The nanobody covered a largely nonpolar surface on an Ig-like domain-containing protein from an unclassified Aquabacterium. Valines and prolines on strands and neighbouring loops formed much of this surface, with charged residues among them.

Target sequence: MSDILFWHNSEVLHVIPPDEDNQAARITFSAAAVERAGMPGFLKPVELVLVQARLTGPVSSCMGSISEGSCRVGSGMVRQLTLPWVSDGAVQLTLQFHNGSTLLIEAASAHCVPGPDTRFIESYAC

Starting nanobody: QVQLVQSGGGLVQAGGSLRLSCAASVRTSSIILMGWYRQAPGKQRELVADIFIGDVLRYADSGKGRFTISRDNAKNTVYLQMNRLKPEDTAVYYCHALLLSPPPRRAWGQGTQVTVSS

Modelled complex:
Amino acid sequence: MSDILFWHNSEVLHVIPPDEDNQAARITFSAAAVERAGMPGFLKPVELVLVQARLTGPVSSCMGSISEGSCRVGSGMVRQLTLPWVSDGAVQLTLQFHNGSTLLIEAASAHCVPGPDTRFIESYAC
Amino acid sequence: QVQLVQSGGGLVQAGGSLRLSCAASVRTSSIILMGWYRQAPGKQRELVADIFIGDVLRYADSGKGRFTISRDNAKNTVYLQMNRLKPEDTAVYYCHALLLSPPPRRAWGQGTQVTVSS
């Protein structure tokens, strides 16, 4: 049973940029908008990890509800993520937030692997 | 199918060190993540540390700076070195692996008790 993550209406808690101890940027979703076997809902918590990442945008303001997202892996467009997800190449991710912030992330690879204790909450909103 | 066999653990005084080991029973390229979770009595299970393929490391804040995760790919084994242990680290520690097979599967070790006395 696969969860399919959509950018639109996913809720971001924060974005953590790379530092000396960690070469990865991390987007923590407080609620990731998903579809499970046709059932819309949310997964919480979920983390998207972007390896060897370079971030462009107002990172500290990139939080809350995503209004639009686009993701390229190599030359191909990835419109949604089937979880667990591992990119097959370099990633360019653009996220627009309802608060008006835009974040661009360029990374050598990315993955989104929910933990074993991640909870699915059914929703009628999707 | 895949079994995770843990070793290490036990009783140690505060400030001491322990090293946990976890070996996968078979070699498989489908293991994309190996690591450690812990559960103290009355608490939810929590991540301690894990290693994603390509040596991408993740540490929980509670052990950051004190715990080191490492991997021996030849032996399909991960290690957790725990230094400067505190009574708050007392828990059952579980090895965890995620296999990216169709469908994805998780494997868990049997658990090992770590007890840190004050």

All structures and changes in binding were computed, and none was checked by experiment. Numbering runs sequentially along each chain rather than by an antibody scheme. Substitutions were always in the nanobody, and each step was compared with the parent, the best design up to then.

## Step 1: Positions 56, 57 and 100

Val56 to Leu and Leu57 to Phe in CDR2 accompanied Leu100 to Ile in CDR3. Val56 had touched target Val51 and His111, the Leu57 backbone had hydrogen-bonded to target Arg26, and Leu100 had met target Pro84. Predicted binding was greatly reduced. No reliable pose emerged, and no single substitution could be blamed.

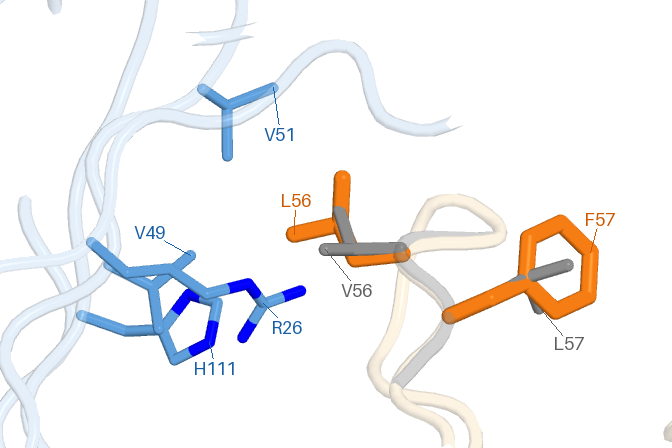
Val56 to Leu and Leu57 to Phe overlaid on the parent's pose near target Arg26, Val49, Val51 and His111, with old side chains gray, new ones orange and target residues blue. These views use one predicted model apiece and draw its polar contacts as dashes; the text counts only contacts that most of the models share.

## Step 2: Positions 32 and 33

Ile32 to Val and Leu33 to Ala shortened two CDR1 residues that had grazed target Val86 and Val113, respectively. The variant came out far behind in the prediction. Its placement was uncertain, and such light contacts hardly explained the loss.

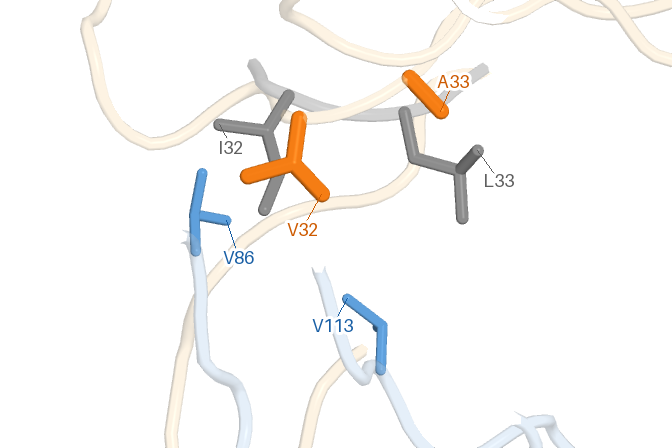
Ile32 to Val and Leu33 to Ala near target Val86 and Val113.

## Step 3: Position 52

Phe52 to Gln replaced a CDR2 ring lying against target Val86 and His111. The substitution was predicted to be beneficial and was kept. Gln52 hydrogen-bonded to His111, suggesting that an amide suited this polar imidazole better than a phenyl ring did. Ile32 and Ile53 settled against target Val86, Val56 exchanged target His111 for Ala24, and Leu100 left target Pro84.

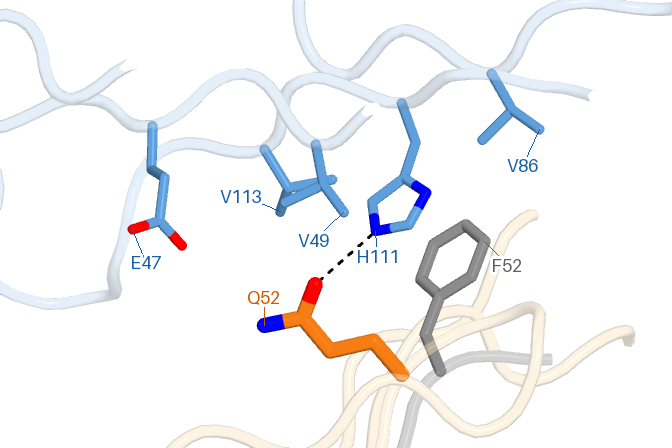
Phe52 to Gln among target Glu47, Val49, Val86, His111 and Val113.

## Step 4: Position 53

Ile53 to Arg introduced charge where CDR2 rested on target Val86. By the model, this variant was far less likely to bind. Without a dependable pose, the cause remained unclear.

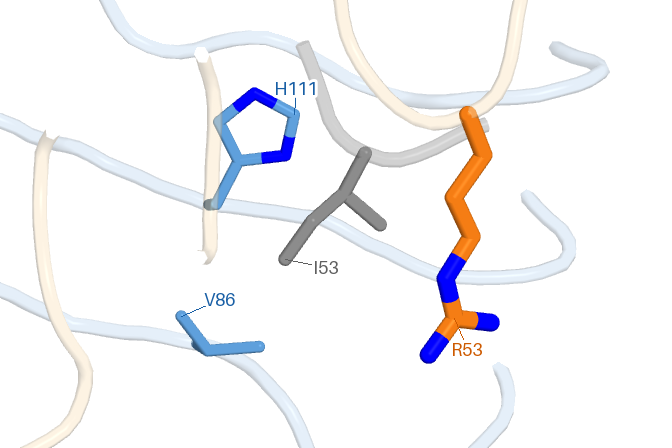
Ile53 to Arg overlaid on the parent's pose near target Val86 and His111.

## Step 5: Position 52

Gln52 to Tyr exchanged the hydrogen-bond partner of target His111 for a phenol. The prediction was strongly deleterious. No trustworthy complex was obtained; the bulky ring probably could not reproduce the amide's bonding geometry.

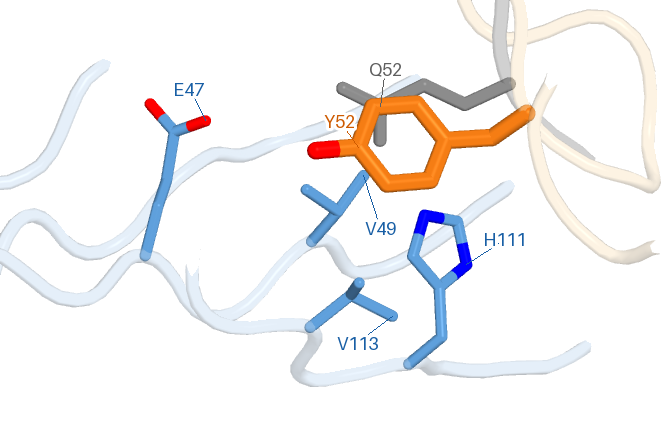
Gln52 to Tyr near target Glu47, Val49, His111 and Val113.

## Step 6: Positions 32, 58 and 98

Ile32 to Val, Arg58 to Gln and Leu98 to Lys altered residues touching target Val86, Glu47 and Val113, respectively. Predicted binding was sharply reduced, and the pose became uncertain. Losing the Arg58 salt bridge or placing lysine's charge against a valine could each have contributed.

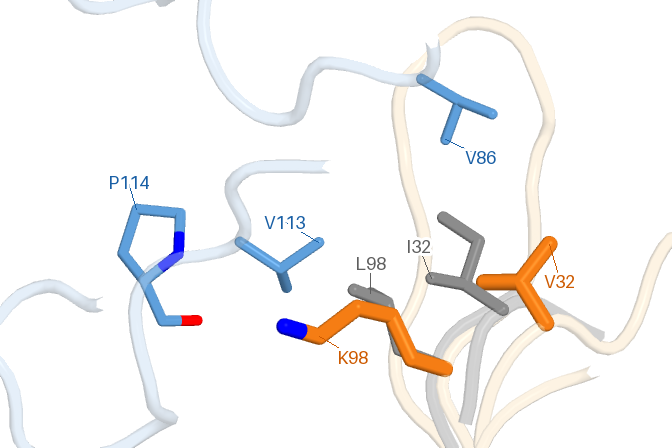
Leu98 to Lys and Ile32 to Val overlaid on the parent's pose near target Val86, Val113 and Pro114.

## Step 7: Positions 53, 54 and 57

Ile53 to Thr, Gly54 to Ser and Leu57 to Ser added three hydroxyls to CDR2. Ile53 had contacted target Val86, Gly54 had brushed target Val51, and the Leu57 backbone had bonded to target Asn22. The prediction put this variant far behind, with no settled pose. Lost nonpolar surface or reduced backbone freedom at position 54 may have mattered.

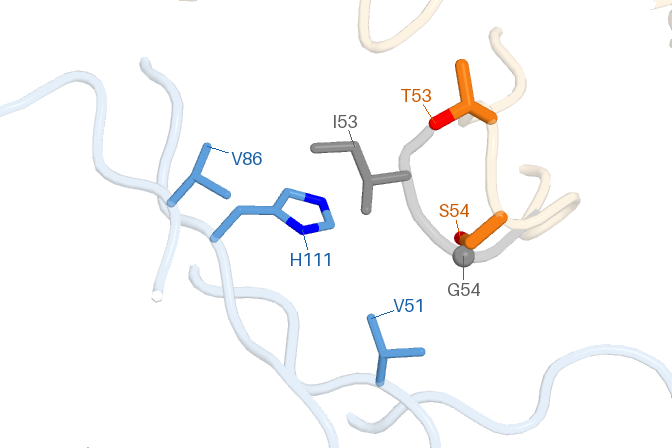
Ile53 to Thr and Gly54 to Ser overlaid on the parent's pose near target Val51, Val86 and His111.

## Step 8: Position 56

Val56 to Trp enlarged a side chain nestled against target Ala24, Val49 and Val51. It was predicted to be highly deleterious. The model found no convincing arrangement, plausibly because the indole was too large for this site.

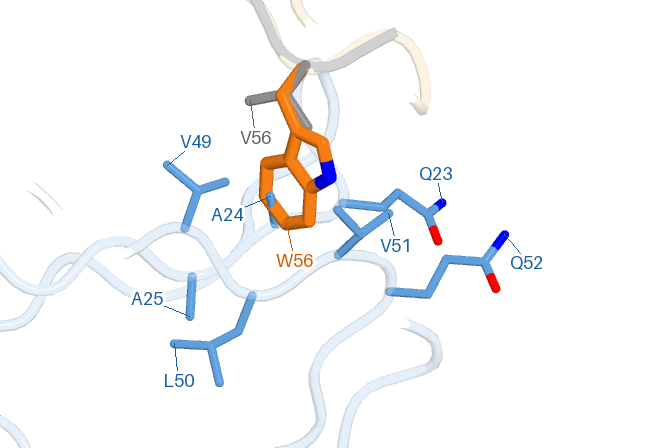
Val56 to Trp overlaid on the parent's pose near target Ala24, Val49 and Val51.

## Step 9: Positions 52 and 102

Gln52 to Phe removed the amide bonded to target His111, while Pro102 to Ala changed a CDR3 residue with no lasting target contact. The pair came out far behind in the prediction and could not be placed reliably. Phenylalanine could not supply that hydrogen bond, and alanine may also have loosened the loop.

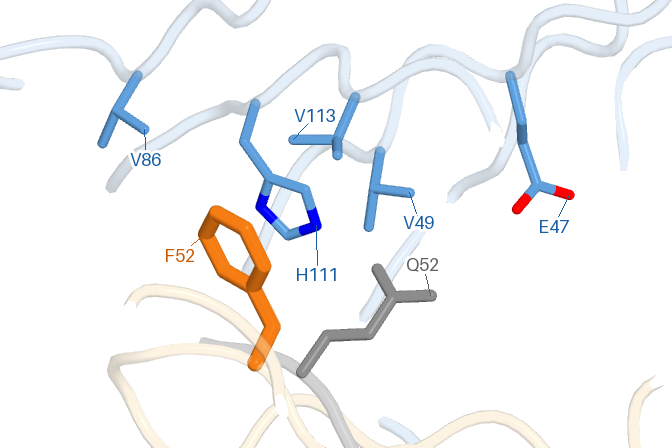
Gln52 to Phe near target Glu47, Val49, Val86, His111 and Val113.

## Step 10: Positions 32 and 52

Ile32 to Val trimmed a residue touching target Val86, and Gln52 to Phe replaced the partner of target His111. Predicted binding was reduced. Phe52 lay against both target residues, while Val32 had no persistent contact. Leu98 and Leu100 reached target Pro84, but Ile53 lost target Val86, and Val56 lost target Ala24 and Val49. This partial reversal of step 3 suggested, without isolating it, that the ring was responsible.

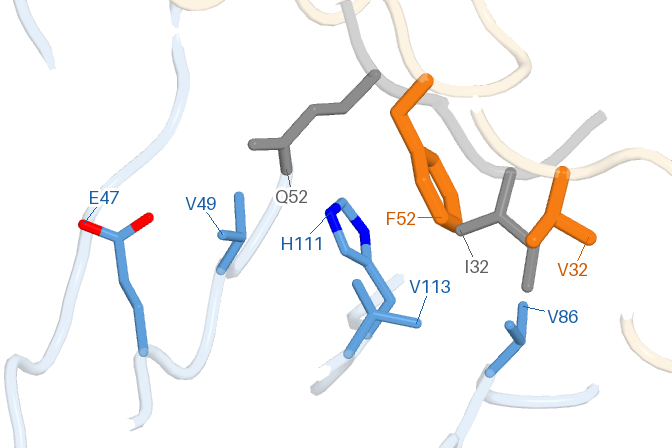
Gln52 to Phe and Ile32 to Val among target Val49, Val86, His111 and Val113.

## Step 11: Position 32

Ile32 to Phe enlarged the CDR1 residue resting on target Val86. The variant was less likely to bind, by the model. Phe32 touched target Val86, His111 and Val113, and Leu100 gained target Pro84 and Val113, but Ile53 lost Val86. The ring may have crowded its neighbours despite the added contacts.

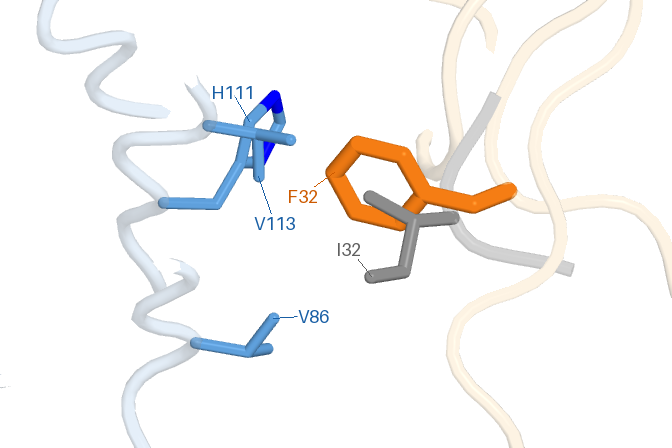
Ile32 to Phe against target Val86, His111 and Val113.

## Step 12: Positions 53, 58 and 106

Ile53 to Thr, Arg58 to Lys and Arg106 to Ser were combined. Ile53 had touched target Val86, and Arg58 had paired with target Glu47. Arg106, in CDR3, had hydrogen-bonded to the backbone of target Pro114 and Gly115 and lain along Gly115 and Pro116. Predicted binding was severely reduced, leaving no credible pose. Serine probably lacked the reach for those bonds, although the other substitutions could have contributed.

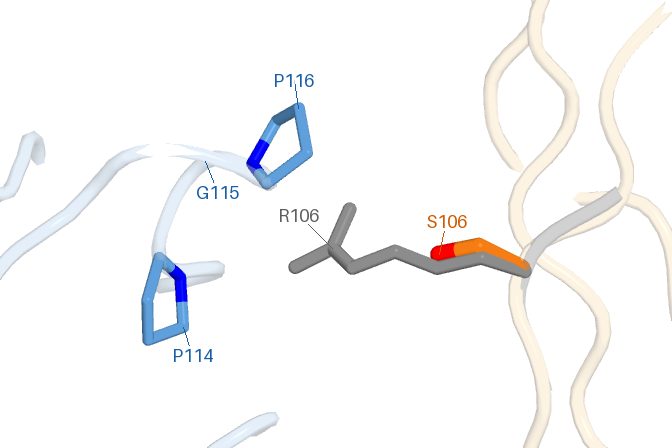
Arg106 to Ser overlaid on the parent's pose near target Pro114, Gly115 and Pro116.

## Step 13: Positions 32 and 100

Ile32 to Val and Leu100 to Met changed two residues that both touched target Val86. This variant came out ahead in the prediction and became the parent. Both retained Val86, Met100 and Leu98 gained target Pro84, and Leu33 packed against target Val113. Flexible methionine may have fitted the loop better, though neither substitution was tested alone.

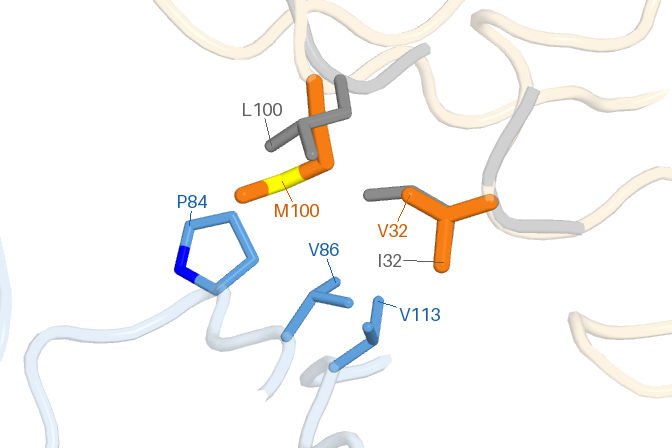
Ile32 to Val and Leu100 to Met near target Pro84, Val86 and Val113.

## Step 14: Positions 33 and 53

Leu33 to Ile and Ile53 to Arg altered residues lying against target Val113 and Val86, respectively. Together they were predicted to be strongly deleterious. No pose was secure enough to show whether the shifted branching or the new charge mattered.

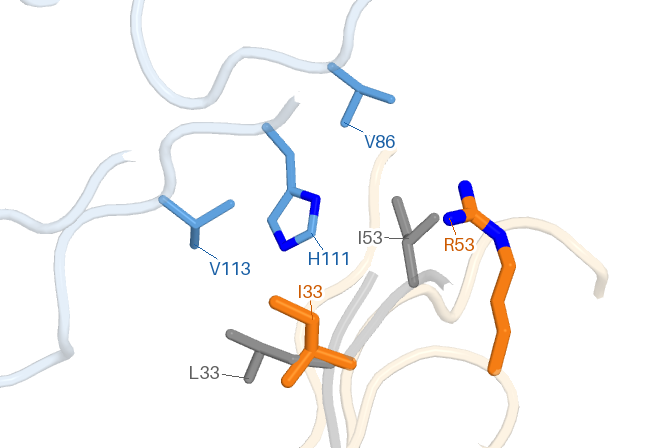
Ile53 to Arg and Leu33 to Ile overlaid on the parent's pose near target Val86, His111 and Val113.

## Step 15: Positions 53, 57 and 98

Ile53 to Arg was combined with Leu57 to Val and Leu98 to Met. Ile53 had touched target Val86, the Leu57 backbone had bonded to target Asn22 and Arg26, and Leu98 had contacted target Pro84 and Val113. Predicted binding was improved, and all three were carried forward. Arg53 and Met98 preserved their predecessors' contacts, Val57 kept only the Asn22 bond, and Val32 gained target His111 and Val113. Given steps 4 and 14, tolerance of Arg53 apparently depended on the surrounding residues.

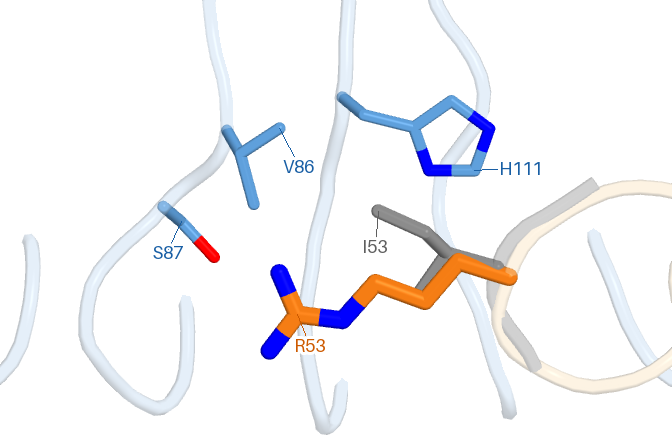
Ile53 to Arg near target Val86, Ser87 and His111.

## Step 16: Position 53

Arg53 to Ile reverted the residue lying on target Val86. Predicted binding was essentially unchanged, so the parent stayed. Ile53 touched target Val86 and His111, while Val32 lost His111. The preceding gain therefore probably came from Val57, Met98 or both.

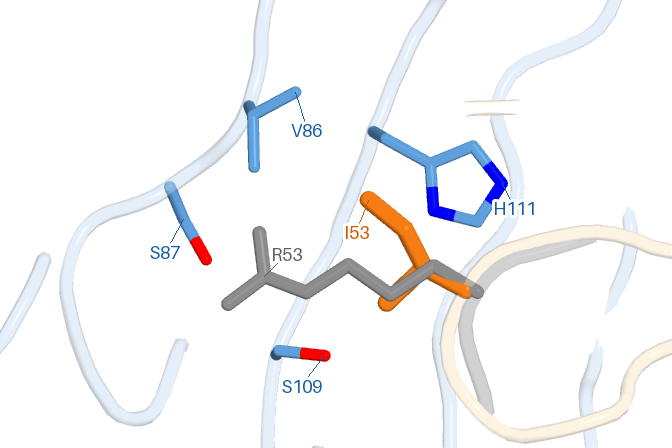
Arg53 to Ile near target Val86, Ser87, Ser109 and His111.

## The final design and the target's preferences

The best design, from step 15, carried Val32, Gln52, Arg53, Val57, Met98 and Met100. It came out far ahead of the start in the prediction, with a confidently modelled interface.

Final nanobody: QVQLVQSGGGLVQAGGSLRLSCAASVRTSSIVLMGWYRQAPGKQRELVADIQRGDVVRYADSGKGRFTISRDNAKNTVYLQMNRLKPEDTAVYYCHAMLMSPPPRRAWGQGTQVTVSS

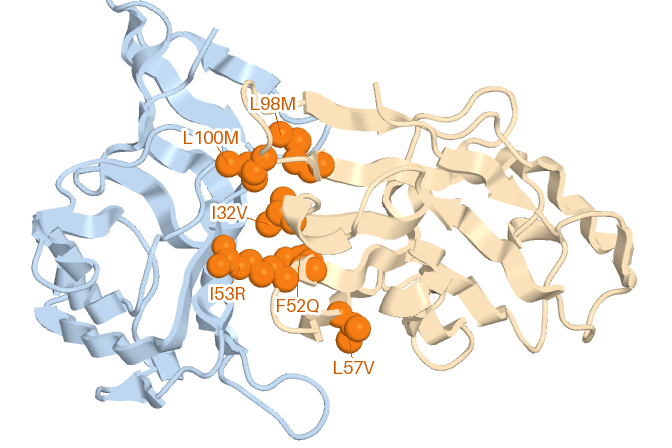
The final complex, with the target pale blue, the nanobody pale orange and side chains differing from the start as orange spheres.

The predictions favored aliphatic side chains over target Pro84, Trp85, Val86 and Val113, supplied by Val32, Leu33, Met98 and Met100. They favored a hydrogen-bonding glutamine at position 52 for target His111 and a compact valine at 56 against target Ala24 and Val49. Position 57 bonded to target Asn22 through its backbone, and position 53 accepted isoleucine or arginine in the final background.

Arg58 and framework Arg45 formed salt bridges with target Glu47 and Asp117, respectively, while Arg106 held the backbone of target Pro114 and Gly115. Framework Tyr37 and Trp108 covered target Pro116, and Pro104 met target Pro84. None of these nanobody residues was varied alone, so their importance remained an inference.

The predictions argued most directly against aromatic rings at positions 32, 52 and 56. More tentatively, since the substitutions came in groups, they disfavored lysine at 98, small polar residues at 53, 54 and 57, and replacement of Leu33, Arg58 or Arg106.